# Minibinder design against Papaver ubiquitin thioesterase OTU

Target, Papaver ubiquitin thioesterase OTU: MEGVDGIMVRRSVPSDHSCLFSAIGYVMDHDRNKATELRQVIVQKVASDPTKYTEAFLEVSNEEYCSWIQNSNTWGGAIELSILSEYYQKEIAAYHTDNVRCYVYGEDQKYTEMVLLIYDGRHYDALAISQAYGVSEEFDQTVFPVQEDKSIGRVHELALDLVNEEAR

Starting binder: QLSASEKLERSFKSFKRQFGPIFERNGDFEFDVSEDDLDDSMSYDEILAEFREYRRANPGPLLFRAQ

Folding the sequences together gives this model.
């Protein structure tokens, strides 16, 4: 039976209030340093669609939200992950260590690729498949095909195994 | 041009479309007061109340923030 060669690894990003954006930059672009750029992607999307992104949606006005999310000390969350999923045209799966569950953003959009994050209730890191321990990050696989059954196959099991070890 | 009520209705439907499947898939609902869909007779204030209650009852989008 054909399977995934390699091991699931957690790739750390700094805990500097931008970890969600840094982790996304790593899995999408192999670049941990995209937080400022990605915050602007959020601003452009939210500001351009005030009919969708109302105060009821955001809990603050559209203008206040855009000011707020541009601040490098502002934490990203599920609204930002949903926007970034659309921006990259890929599903984003966040594996939560506290309840050992997977929250998938963009699943209803029928994207053909998925990236994986790990979340412990306070911090996001990237997940990747590496050939072996000690192999350089440049060889990480971070983008995974979504199969016709909407799964990523064995990669999901490997991610859950890592999450279960971290949840311990 | 869309009325204020029509804009709010679209915003609410977009919110449910984006986050509803996430909650349903994982069964993470604490409380769901939005079982009934919006109907044509609802005022702006009624729609707003429904949206705010749905958002409060489905805290995932608020709770998943991280540094």
């Amino acid at each position: 039976m054909e399977g995934v060669d390699g091991i699931m690894v957690r790739r750390s990003v700094p805990s500097d209030h931008s970890c969600l954006f840094s982790a996304i930059g790593y899995v999408m672009d192999h670049d941990r340093n995209k937080a400022t750029e990605l915050r602007q992607v959020i601003v452009q999307k939210v500001a351009s669609d005030p009919t969708k992104y109302t105060e009821a949606f955001l809990e603050v006005s559209n203008e206040e939200y855009c000011s707020w999310i541009q601040n490098s000390n502002t934490w990203g969350g599920a609204i930002e992950l949903s926007i970034l999923s659309e921006y990259y045209q890929k599903e984003i799966a966040a594996y939560h260590t506290d309840n050992v569950r997977c929250y998938v953003y963009g699943e209803d959009q029928k994207y053909t690729e998925m990236v994986l994050l790990i979340y412990d209730g306070r911090h996001y890191d990237a997940l990747a498949i590496s050939q072996a321990y000690g192999v350089s990050e440049e060889f990480d696989q971070t983008v995974f095909p979504v199969q016709e059954d909407k799964s990523i196959g064995r990669v999901h099991e490997l991610a859950l195994d890592l999450v279960n070890e971290e949840a311990r | 041009q869309l009325s204020a009520s029509e804009k709010l209705e679209r915003s609410f439907k977009s919110f449910k479309r984006q986050f509803g499947p996430i909650f349903e898939r994982n069964g993470d609902f604490e409380f769901d007061v939005s079982e009934d869909d919006l109907d044509d007779s609802m005022s702006y204030d009624e729609i707003l109340a429904e949206f705010r209650e749905y958002r409060r009852a489905n805290p995932g989008p608020l709770l998943f923030r991280a540094q």

All structures and binding effects described here are computational predictions, not measurements.

## Step 1

The binder with A to E at position 4, F to E at 64 and A to G at 66 was predicted to outbind the starting design. In the binder's tail, E64 gave up the ring's packing against target Y103 and hydrogen-bonded to target H96. G66 shed side-chain contacts but kept its backbone bond to target G76, while E4 made no lasting contact. This variant became the parent, the best design so far.

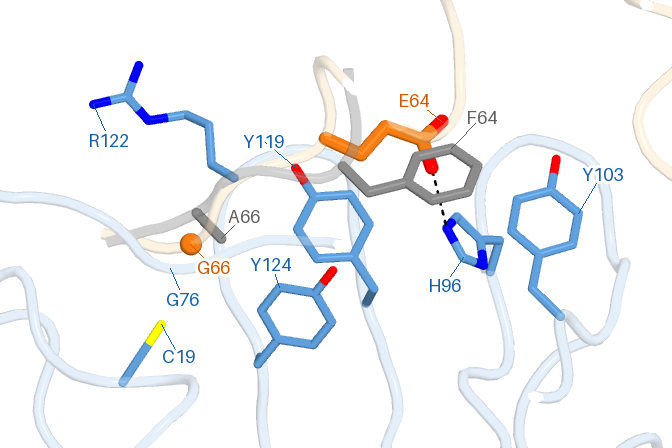
Positions 64 and 66 near target G76, H96 and Y119, with old side chains gray, new ones orange and target residues blue. Throughout, dashed lines are the polar contacts of just the one model drawn; the text follows the consensus of the predictions, so the two can differ.

## Step 2

The predicted outcome of R to V at position 55 and E to D at 64 was a large loss of binding. No reliable complex emerged. Valine cannot reproduce the salt bridge from helix 2 to target E59, and the shorter aspartate may not have reached target H96.

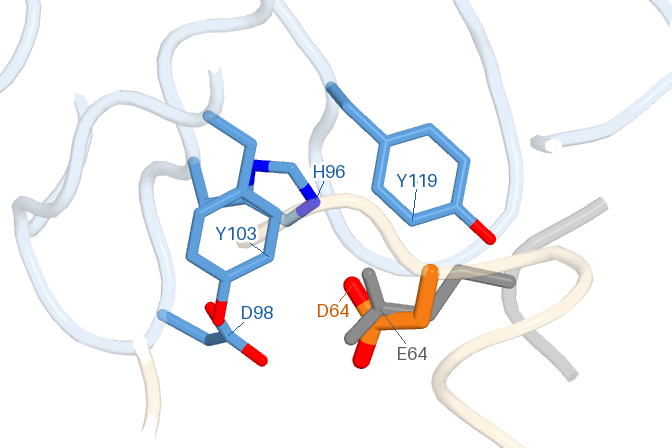
E to D at position 64, overlaid on the parent's pose near target H96 and D98.

## Step 3

Relative to the parent, E to F at position 64 and G to A at 66 made the modelled interaction much weaker. The original tail packing returned, but binder P61 lost target Y103 and binder Q67 lost its hydrogen bond to target S15. Because E4 remained, this reversal pointed to the tail pair as the source of the first gain, without separating the two.

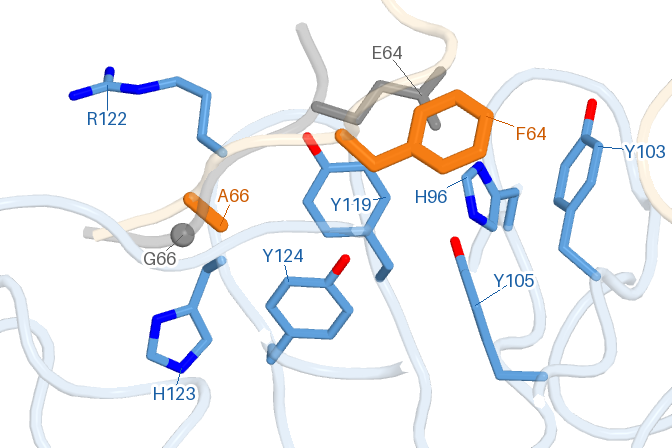
E to F at position 64 and G to A at 66, near target Y103, Y119 and H123.

## Step 4

Q to I at position 18 and E to L at 50 improved predicted binding, and both were kept. In helix 1, a glutamine that only grazed the target gave way to an isoleucine resting against target F57, a plausible hydrophobic match. L50 had no steady target contact but may have stabilized helix 2.

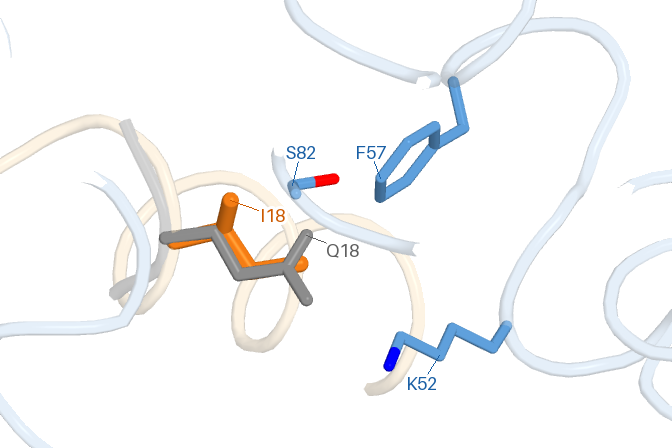
Q to I at position 18, near target K52, F57 and S82.

## Step 5

Under K to I at position 7 and S to E at 34, computed affinity held steady. Isoleucine lay against target T51 as lysine had, suggesting that this contact needed no charge. Loop position 34 stayed off the interface, and the parent was retained.

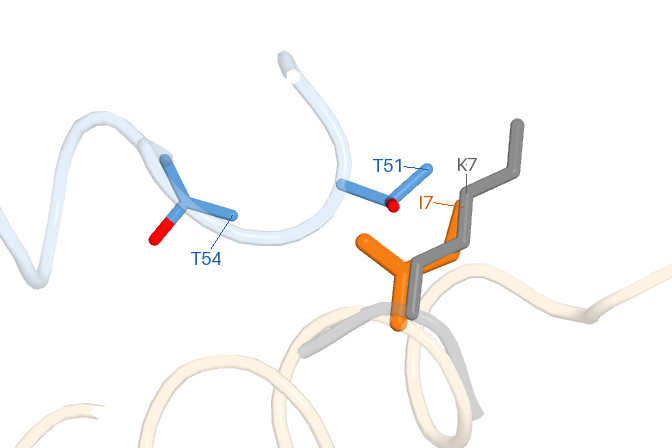
K to I at position 7, near target T51 and T54.

## Step 6

The binder with I to V at position 18, N to K at 26 and R to K at 55 fell far short of the parent in predicted binding. The smaller V18 touched target S82 instead of F57, and K26 lost its contacts with target R101, possibly through charge repulsion. K55 preserved the salt bridge to target E59, but its hydrogen bond moved from the target backbone at F57 to A56.

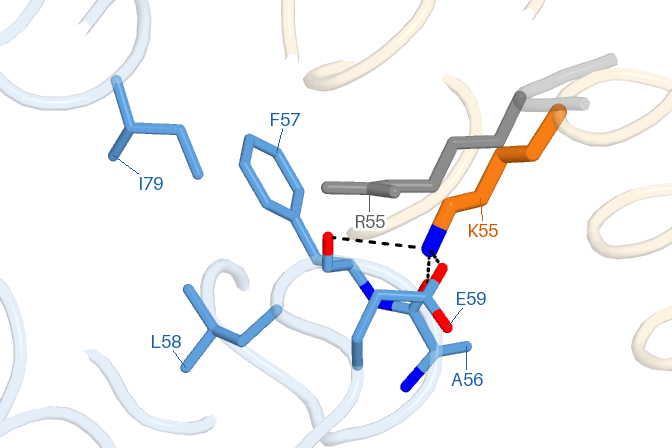
R to K at position 55, near target A56, F57 and E59.

## Step 7

For F to K at position 15, I to L at 18 and L to N at 62, the computed outcome was a large loss of binding. No dependable pose was found. Binder F15 and I18 had both leaned on target F57, so a charge in that hydrophobic patch was a likely cause, though it was not tested alone.

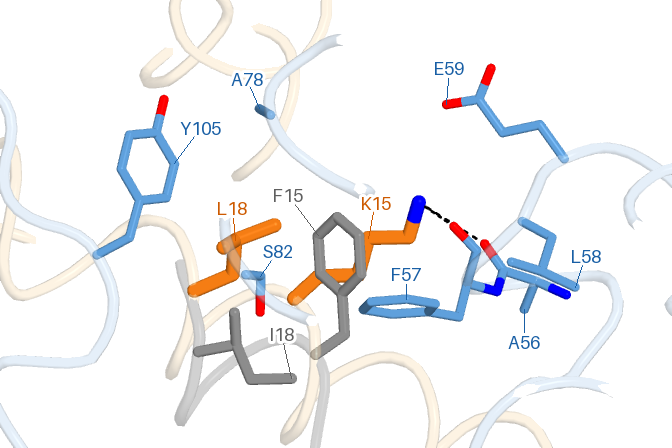
F to K at position 15 and I to L at 18, near target F57 and A78.

## Step 8

Compared with the parent, E to R at position 9 and K to L at 16 made the predicted interaction stronger, and both were carried forward. Neither helix 1 position touched the target consistently. Elsewhere, binder R25 gained contact with target V104 while binder F19 left target F57. These shifts did not clearly explain the gain.

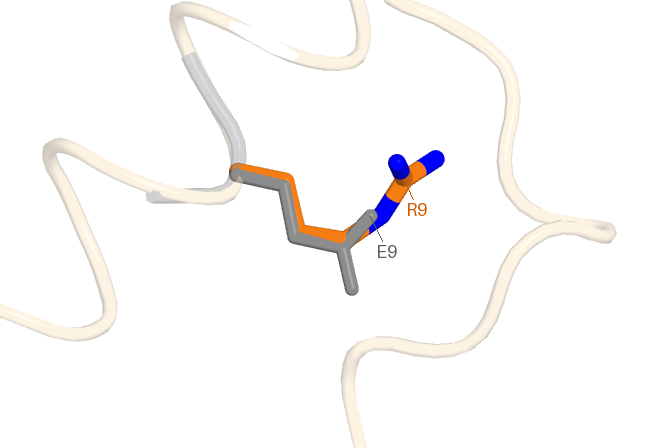
E to R at position 9, with no target residue close enough to draw.

## Step 9

S to D at position 14, D to Q at 28 and R to M at 65 had no real effect on predicted binding, so the parent stayed. D14 still touched target K52. Q28 and M65 lost salt bridges to target R101 and E80, respectively, but methionine still lay against target W68 and W75. That packing may have mattered more than the charge.

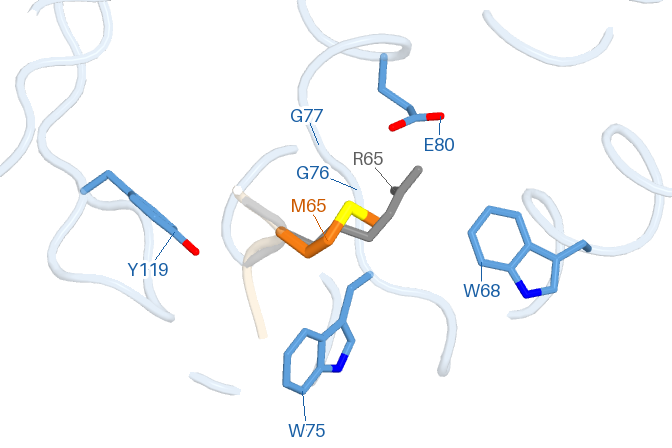
R to M at position 65, near target W68, W75 and E80.

## Step 10

With L to W at position 2, F to L at 15 and E to Q at 64, modelled affinity went down. W2 remained peripheral, L15 still met target F57, and Q64 kept the hydrogen bond to target H96. These similar contacts left the loss unexplained, although the missing ring or charge could have contributed.

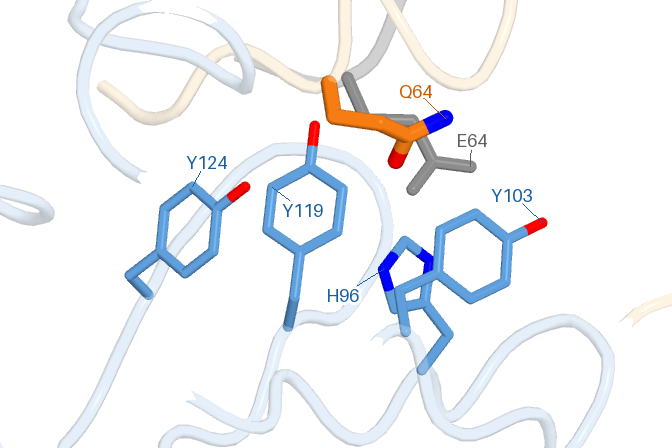
E to Q at position 64, near target H96 and Y119.

## Step 11

The binder with L to S at position 2 and D to E at 28 matched the parent in predicted binding and was not kept. S2 gave up a marginal contact with target T51. The longer E28 traded the salt bridge to target R101 for a hydrogen bond and packing with target Y103, while binder E64 took over R101, apparently an even exchange.

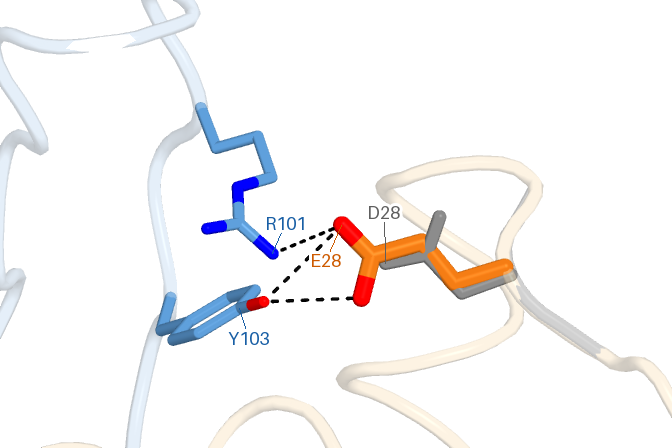
D to E at position 28, near target R101 and Y103.

## Step 12

The result of P to H at position 21, F to W at 51 and E to N at 64 was a predicted loss of binding. H21 gained a hydrogen bond to the backbone of target V104, and W51 still covered target A56 and F57. However, the shorter N64 no longer hydrogen-bonded to target H96, and binder D28 lost target R101, which may have outweighed the new bond.

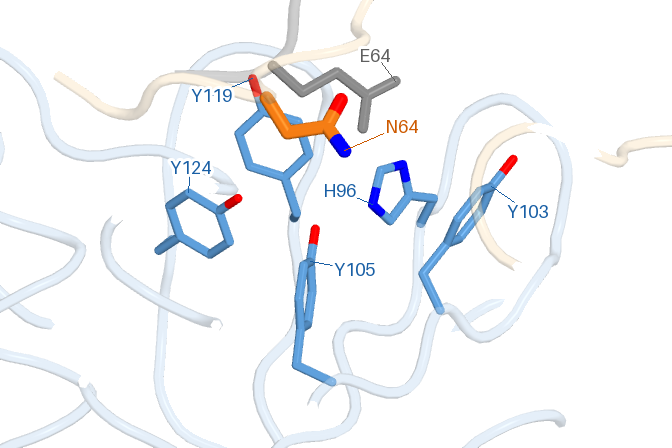
E to N at position 64, near target H96 and Y119.

## Step 13

Against the parent, D to E at position 28, Y to F at 54 and P to I at 61 made the computed interaction weaker. E28 reached both target R101 and Y103, I61 added contact with target A78, and F54 stayed off the interface. Binder N26 lost its hydrogen bond to the backbone of target C102, and removing proline may also have loosened the tail.

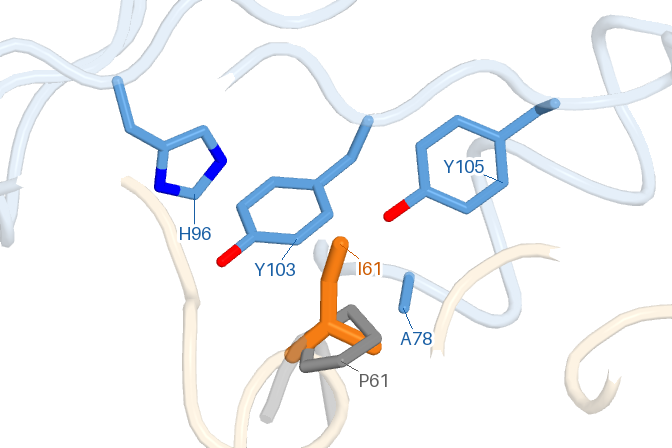
P to I at position 61, near target A78 and Y103.

## Step 14

K to I at position 7, D to E at 28 and F to L at 29 improved modelled binding, giving a new parent. I7 stayed against target T51, E28 hydrogen-bonded to target Y103, and binder E64 paired with target R101. Binder P61 also reached target A78. The first two mutations had appeared in neutral variants, so L29 may have helped indirectly despite lacking steady target contact, or the combination may have mattered.

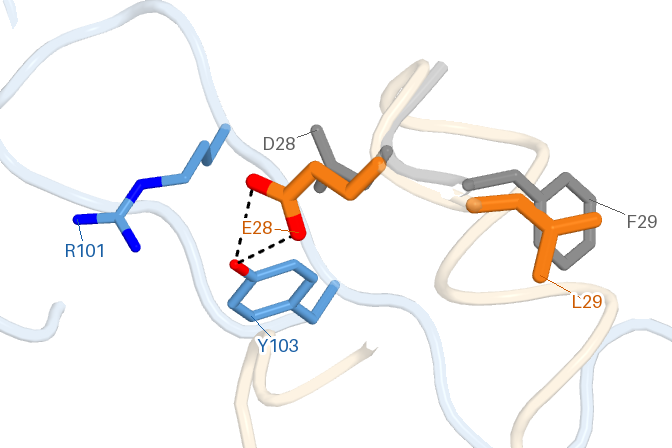
D to E at position 28 and F to L at 29, near target R101 and Y103.

## Step 15

Under R to M at position 55 and L to N at 62, predicted affinity went down. M55 still touched target E59 but formed neither the salt bridge nor the hydrogen bond to the backbone of target F57. Since loop position 62 only brushed the target before and after, losing arginine was the likelier cause.

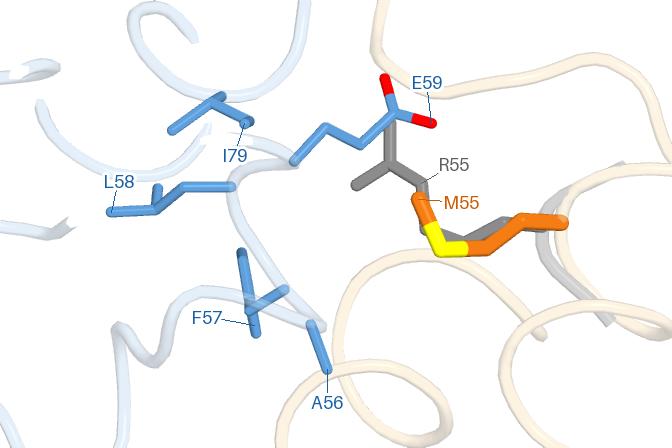
R to M at position 55, near target F57 and E59.

## Step 16

The binder with E to Y at position 64, R to M at 65 and Q to W at 67 was predicted to underperform the parent. Y64 lost the polar links to target H96 and R101, and M65 lost the salt bridge to target E80. W67 touched target H17 but gave up hydrogen bonds to target S15 and C19. Added nonpolar contact apparently did not make up for these losses.

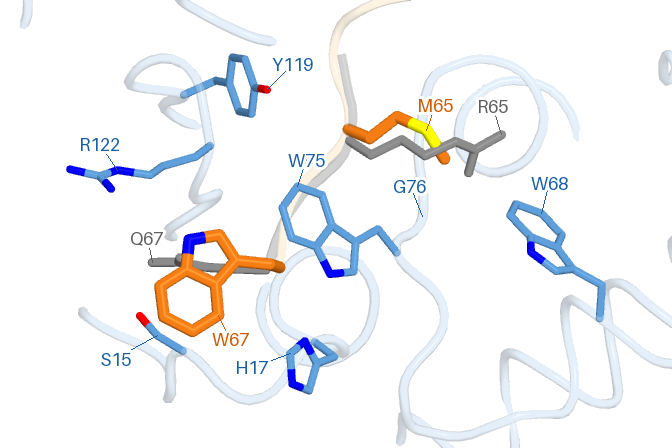
Q to W at position 67 and R to M at 65, near target S15, W75 and R122.

## Final design and target preferences

The best design came from step 14 and combined the mutations of steps 1, 4, 8 and 14. Its modelled interface was confident, and its predicted binding far exceeded that of the starting binder.

Final sequence: QLSESEILRRSFKSFLRIFGPIFERNGELEFDVSEDDLDDSMSYDEILALFREYRRANPGPLLERGQ

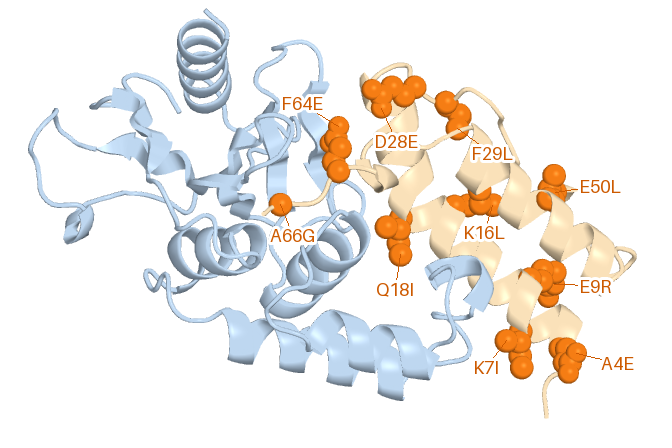
The final complex, with the target pale blue, the binder pale orange and side chains that differ from the start as orange spheres.

The predictions favored hydrophobic binder residues around target F57, namely F15, I18, F19 and F51, with R55 bonding to that residue's backbone and to target E59. Along the target strand containing Y103, they favored packing from binder I22 and P61 and hydrogen bonds from N26 and E28. In the binder's tail, they favored glutamate at 64 for target H96 and R101, glycine at 66 against target G76, and polar Q67 near target S15. Binder position 65 appeared to need a long side chain against target W68 and W75, with methionine tolerated in one variant.

Predicted binding fell in every variant that replaced binder F15, R55 or E64, and in the one with lysine at 26, so these changes appeared best avoided. Because mutations were always made in groups, each single-position preference remained an inference.